# Designing a minibinder for a bacterial chemotaxis protein

Target, a bacterial chemotaxis protein: MKILRISEITKSSNNEIQGDKLEPSKNTPKSDEVTIYSKSYIRNLLNEMKEIQEEASFLNTKLEALKELNSTINEDNNISENTKAKIKKLIESKRFNNQKVLEDVEASITSAKSKSEMYSVIAEKLSEIDSRLEELKRISTTIVIKASNINQTIGASSQSELGNIILTLDNVTKSISSLKNAQNINPNSVIKIISKNDKLG

Starting binder: SGNEFLFLVELASEKDKNEFFEALEYNGFPLSDIKELDEYTFFTPDGPVITLVIVLANLKARRKFKRALALQARREAEAAQ

Computed backbone of the complex, before any changes:
């Protein structure tokens, strides 16, 4: 059995809440600030980070699927029926948690009249993914800051108790940053090159 | 509110999670003493981290929990000799 970490969060705050502090607790404002950080607040931070991670994972799967779609389109100078069949299979098969990641481009890709139109659809979605990943990075950074503020407020005797979850959440934020950096290809540059010359060679 | 005690437990795998609960029972902590349980899986560059949020209702449950963990750690240390 490998236990990475065990942390106890509210030992001192629970004692203060349970004790003779049920009266108006205006005599110790810092104690009241510590007791504000409840189990519900910690659970909310964890739920938010879980939701961000799930969306980032969906977007990563979609990003990889869009790259594969682009490669499939590039296989033919003209979009053959064999290539159209490959595209259809790719759209049906690329999933995250049983959700089709290319569903939102299916109509546009299948109705496109040229490779240039298909590349434009792909470029738009890559731009949307880039913008959304940047937003998810900002939100996840805020969650790490909130977790860090709780750790400071609980006091020195409890600092190590949250330090490890802060590290885990920070590492999730770094994973999101890695996905954004992997999106380095400029979709507009790819489209411009292909529009000038539909054939490599 | 009250005498509730919150623990965060981080585990490396589903197997380790199952062994964690088995070890609690083996060392005298009945799982029915857990008031509330949440589970999260985070994917990090170093691999998955399963995070358990465990709420215990009272000091007696807390003492049994910490004792069970200490007993298990000692048994694992002795087995590693």
């Amino acid at each position: 059995m490998k236990i990475l970490r065990i942390s106890e969060i509210t030992k001192s705050s629970n004692n203060e809440i349970q004790g003779d502090k049920l009266e108006p607790s205006k005599n110790t404002p810092k104690s009241d600030e510590v007791t504000i950080y409840s189990k519900s607040y910690i659970r909310n931070l964890l739920n938010e980070m879980k939701e961000i991670q799930e969306e980032a994972s969906f977007l990563n799967t979609k990003l990889e699927a869009l790259k594969e779609l682009n490669s499939t389109i590039n296989e033919d100078n003209n979009i053959s029926e064999n290539t159209k069949a490959k595209i259809k299979k790719l759209i049906e098969s690329k999933r995250f948690n049983n959700q089709k990641v290319l569903e939102d481009v299916e109509a546009s890709i299948t109705s496109a009249k040229s490779k240039s139109e298909m590349y434009s659809v792909i470029a738009e979605k890559l731009s949307e993914i880039d913008s959304r990943l940047e937003e998810l990075k900002r939100i996840s950074t805020t969650i790490v800051i909130k977790a860090s503020n709780i750790n400071q407020t609980i006091g020195a005797s409890s600092q190590s108790e949250l330090g490890n979850i802060i590290l885990t959440l920070d590492n999730v934020t770094k994973s999101i940053s890695s996905l954004k950096n992997a999106q380095n290809i400029n979709p507009n540059s790819v489209i411009k090159i292909i529009s000038k010359n539909d054939k490599l060679g | 509110s009250g005498n509730e005690f919150l623990f965060l437990v981080e585990l490396a795998s589903e197997k380790d999670k199952n062994e964690f609960f088995e070890a609690l029972e083996y060392n005298g902590f009945p799982l029915s003493d857990i008031k509330e349980l949440d589970e999260y899986t985070f994917f990090t560059p170093d691999g998955p981290v399963i995070t358990l949020v465990i709420v215990l209702a009272n000091l007696k449950a807390r003492r049994k929990f910490k004792r069970a963990l200490a007993l298990q750690a000692r048994r694992e240390a002795e087995a590693a000799q």

All structures and binding effects here are computed estimates that only experiments could confirm.

## Mutant 1: F42A and T44S

Would F42A with T44S disrupt binding?

Result: Yes, predicted binding is severely disrupted. Binder F42 originally nestles among target L46, M49, K50, T168, L169 and V172, while binder T44 meets target N171. The mutant cannot be placed reliably. Removing the ring probably empties a hydrophobic pocket, though T44S may contribute.

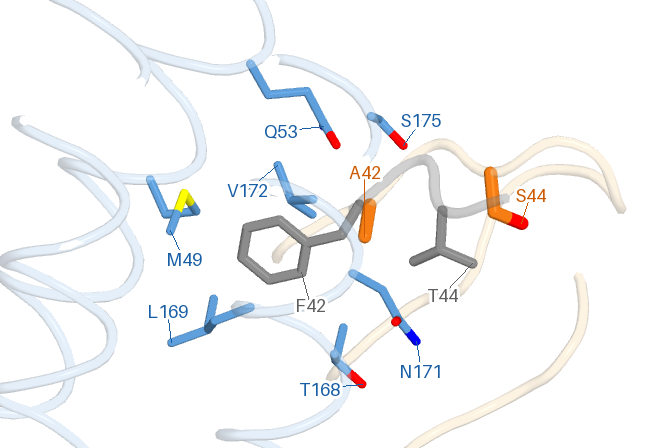
F42A and T44S overlaid on the earlier pose near target M49, L169, N171 and V172, with old side chains gray, new ones orange and target residues blue. These views use one predicted model apiece and draw its polar contacts as dashes; the text counts only contacts that most of the models share.

## Mutant 2: E36A and L37M

Is E36A with L37M beneficial, detrimental or neutral?

Result: Neutral, by prediction. Binder position 36 gives up salt bridges to target K39 and R43, and position 37 loses a marginal contact with R43. Binder E4 trades its salt bridge to K39 for a backbone hydrogen bond. These charge pairs seem dispensable, perhaps because water competes for them.

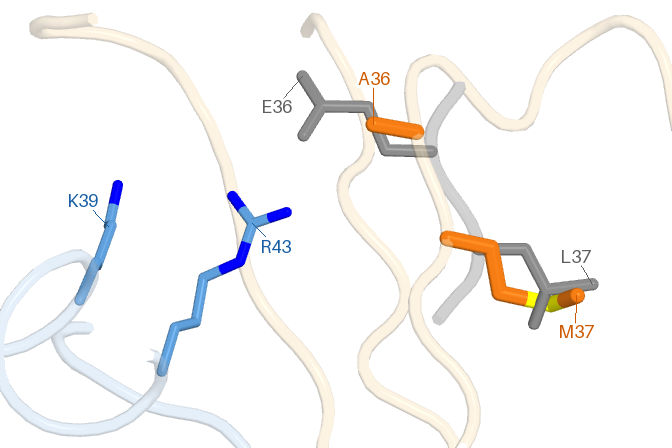
E36A and L37M beside target K39 and R43.

## Mutant 3: A12K and T41V

What happens to binding with A12K and T41V?

Result: Predicted binding is roughly unchanged. Binder loop position 12 still touches target L4. Position 41 keeps its hydrogen bond to target Q53, which uses the binder's backbone and so needs no threonine hydroxyl.

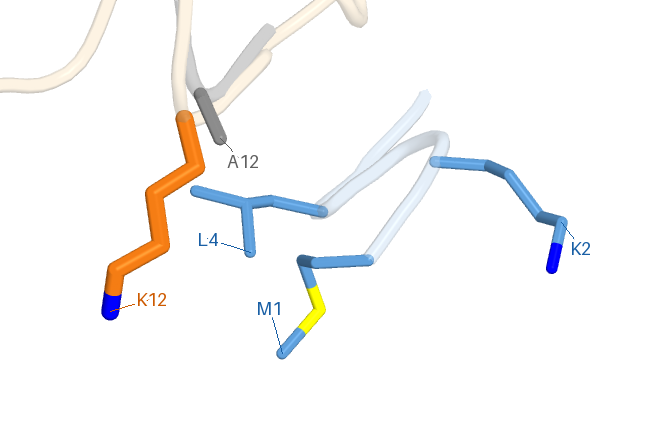
A12K near target M1, K2 and L4.

## Mutant 4: F42Y and F43K

Is F42Y with F43K an upgrade or a downgrade?

Result: A large predicted downgrade, with no dependable placement on the target. Tyrosine may force a hydroxyl into the largely nonpolar pocket around binder F42. Lysine also replaces the ring lying against target Q53, so either substitution could be responsible.

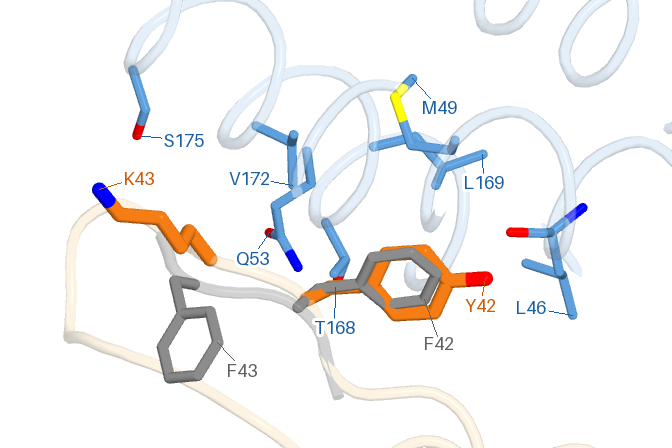
F42Y and F43K overlaid on the earlier pose near target L46, Q53, L169 and V172.

## Mutant 5: V9F and R62N

Should we expect V9F with R62N to boost binding?

Result: No, expect little change. In the binder's first strand, F9 retains valine's contact with target I6 and reaches target I3. Meanwhile, binder position 62 loses its salt bridge to target E8, and binder L69 leaves I6. Gains and losses may cancel.

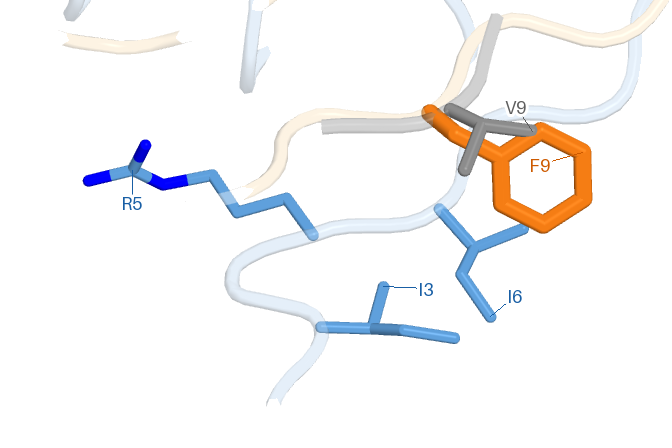
V9F near target I3, R5 and I6, with the old binder overlaid on the new pose.

## Mutant 6: N3G and F43V

Would N3G with F43V disrupt binding?

Result: No, predicted binding improves. Binder G3 drops asparagine's faint contact with target N14. Binder V43 preserves the backbone hydrogen bond and packing with target Q53, and binder T51 now reaches target L46. Valine's preference for strands may help, but neither substitution is tested alone. Both carry forward into the best design so far.

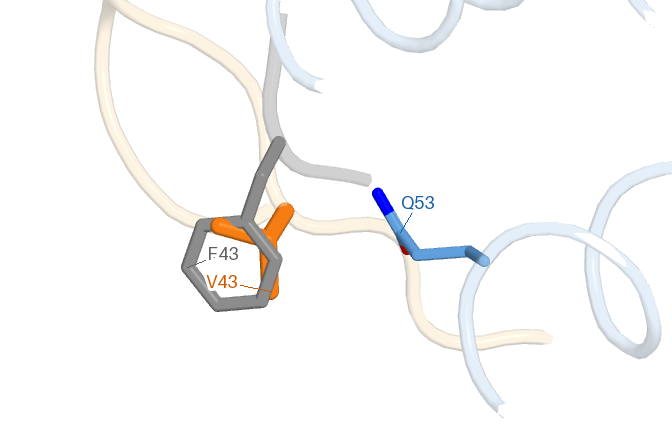
F43V beside target Q53.

## Mutant 7: E10D and V43F

Which label fits E10D with V43F: beneficial, detrimental or neutral?

Result: Strongly detrimental in the model. Binder D10 keeps the backbone pairing with target L4 and R5 and the salt bridge to R5, but loses contact with target N164 and the hydrogen bond to target T168. Aspartate is plausibly too short. Restoring binder F43 may also cost something: it still meets target Q53, but binder T51 leaves target L46. Binder V49 also leaves T168.

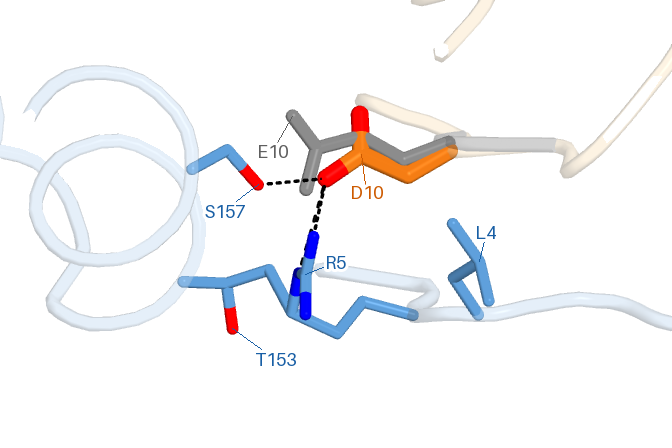
E10D near target L4 and R5, with the old binder overlaid on the new pose.

## Mutant 8: Y40M and E76I

What happens if we choose Y40M and E76I?

Result: Predicted binding gets much weaker, and the pose becomes uncertain. Binder Y40 had rested against L46 and N47 on a target helix, whereas binder E76 only grazed target M1. Losing the flat ring is the likelier cause, although this pair cannot establish that.

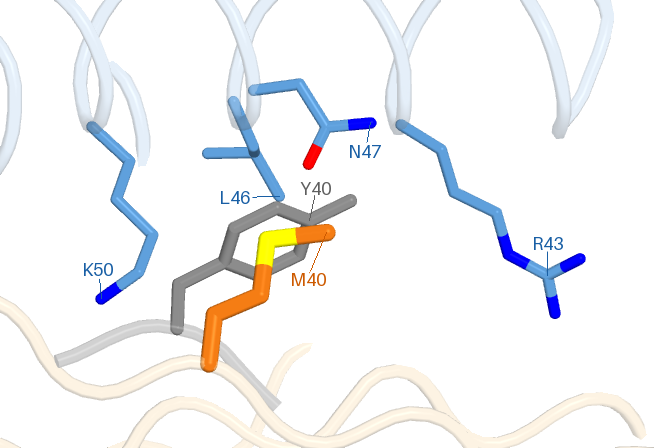
Y40M near target R43, L46, N47 and K50.

## Mutant 9: V9Y and Q72L

Does V9Y with Q72L make an upgrade or a downgrade?

Result: A steep downgrade is predicted. Binder Y9 extends its contacts from target I6 to L4 and R5, but binder position 72 leaves target M1. Binder L11 and F20 also lose target I3, and binder A23 loses M1. Since phenylalanine at 9 was tolerated in mutant 5, size alone seems insufficient; the hydroxyl or Q72L may unsettle the target's N-terminus.

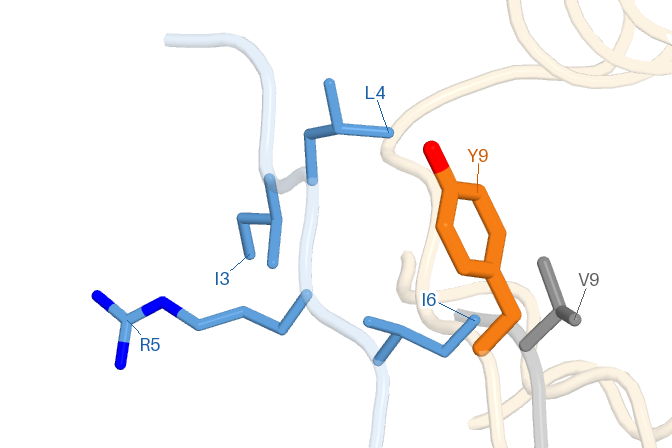
V9Y beside target I3, L4, R5 and I6.

## Mutant 10: R62V and R63E

Are R62V and R63E likely to boost binding?

Result: No, expect a decline. Binder V62 only brushes target E8, with the salt bridge gone, and position 63 makes no lasting contact either way. Mutant 5 lost that bridge without an overall penalty, so valine's poor fit in a helix or the added negative charge may matter here.

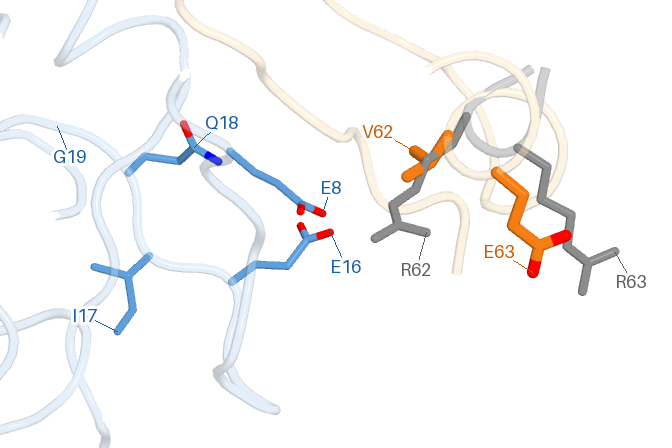
R62V and R63E near target E8, E16, I17 and Q18.

## Mutant 11: G3S and D38E

Would G3S with D38E disrupt binding?

Result: Yes, predicted binding weakens. Binder E38 keeps aspartate's salt bridge to target R43, and binder S3 skims target E16. Binder V53 gains contact with R43 while binder T51 loses target L46. These small shifts do not clearly explain the decline.

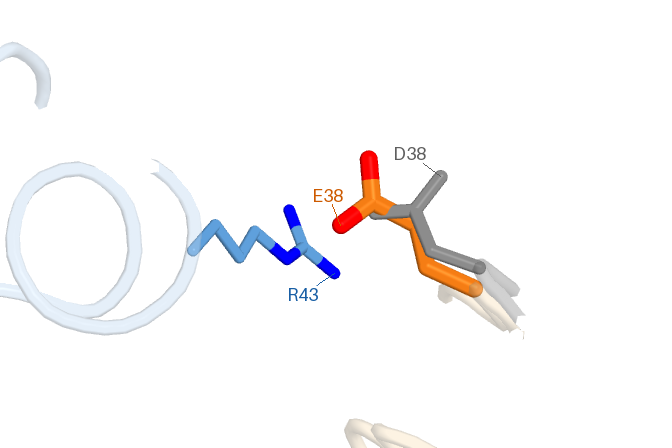
D38E beside target R43.

## Mutant 12: L8T and E78A

Is L8T with E78A beneficial, detrimental or neutral?

Result: Beneficial, according to the prediction. Binder T8 keeps leucine's backbone pairing with target S7 and contacts with target I9 and I165. Binder position 78 stays clear of the target, and binder F42 loses target T168. Contacts do not explain the gain, but threonine suits a strand and alanine a helix, so the fold may be steadier. Both join the best design so far.

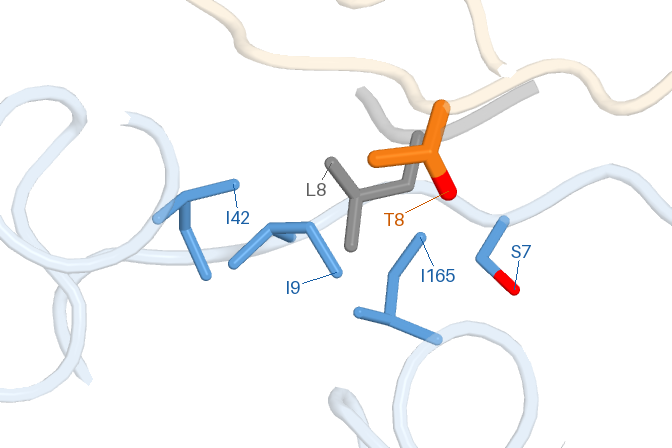
L8T among target S7, I9, I42 and I165.

## Mutant 13: L59M and Q72M

How does binding respond to L59M and Q72M?

Result: It stays about the same in the model. Binder position 59 makes no steady contact before or after. Binder M72 exchanges glutamine's contact with target M1 for glancing ones with M1 and I3, while binder D16 picks up M1.

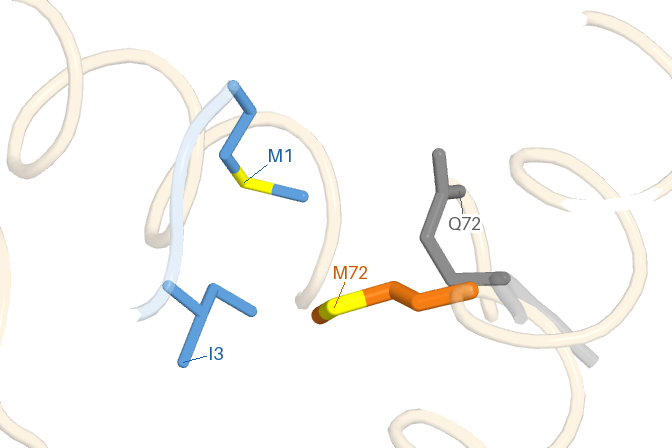
Q72M near target M1 and I3.

## Mutant 14: L6F and F42M

Is L6F with F42M an upgrade or a downgrade?

Result: A major predicted downgrade, leaving no trustworthy pose. Binder L6 had paired its backbone with target I9 and fitted against I9 and K39. Phenylalanine may crowd that site, while flexible methionine at binder position 42 may fill its pocket poorly.

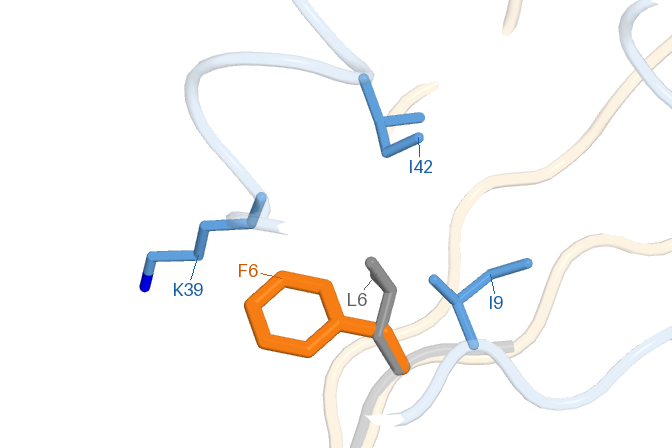
L6F overlaid on the earlier pose near target I9, K39 and I42.

## Mutant 15: E4M and F42W

Should we expect a boost from E4M with F42W?

Result: No, expect a sharp decline. Binder position 4 swaps its salt bridge to target K39 for contact with target I36. Binder W42 keeps phenylalanine's partners and adds target T168, but binder D38, V49 and T51 lose packing against target R43, T168 and L46, respectively. The larger ring may wedge the surfaces apart, though E4M could share the blame.

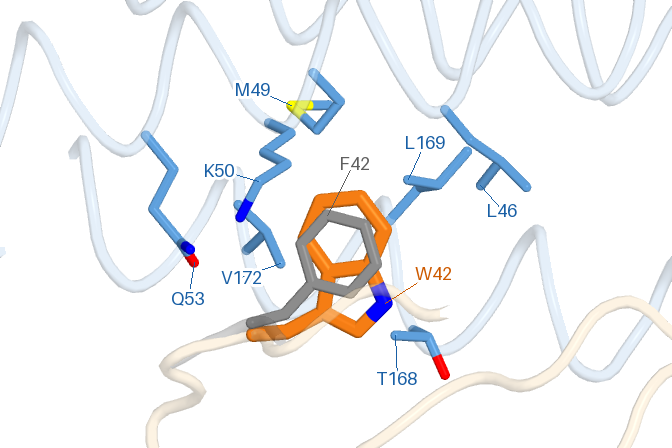
F42W among target L46, M49, K50, T168, L169 and V172.

## What this target wants

The best design overall is mutant 12, carrying N3G, L8T, F43V and E78A, with far better predicted binding than the start.

Final binder: SGGEFLFTVELASEKDKNEFFEALEYNGFPLSDIKELDEYTFVTPDGPVITLVIVLANLKARRKFKRALALQARREAAAAQ

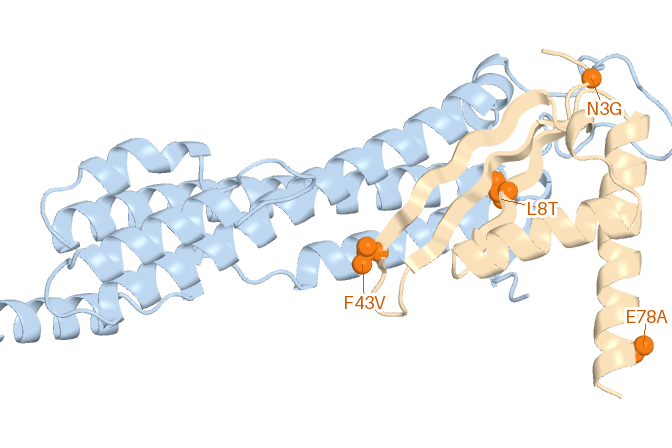
The final complex, with the target pale blue, the binder pale orange and side chains that differ from the start as orange spheres.

The predictions favor a binder strand, positions 6 to 10, paired with the target's strand from L4 to I9. They favor leucine at 6, threonine at 8, a nonpolar residue at 9 and glutamate at 10, long enough to reach target T168. Binder L11, F20 and A23 cover target M1 and I3.

Against the target's helices, the models favor binder Y40 beside L46 and N47, binder V43 beside Q53, and especially binder F42 in the pocket lined by L46, M49, L169 and V172. Every mutant replacing F42 fares far worse, although each carries a second substitution. Binder positions 12, 36, 37, 41 and 59 appear more forgiving.

The predictions argue against reshaping F42, removing the Y40 ring, shortening E10, or adding contacts at one position while established ones are lost nearby.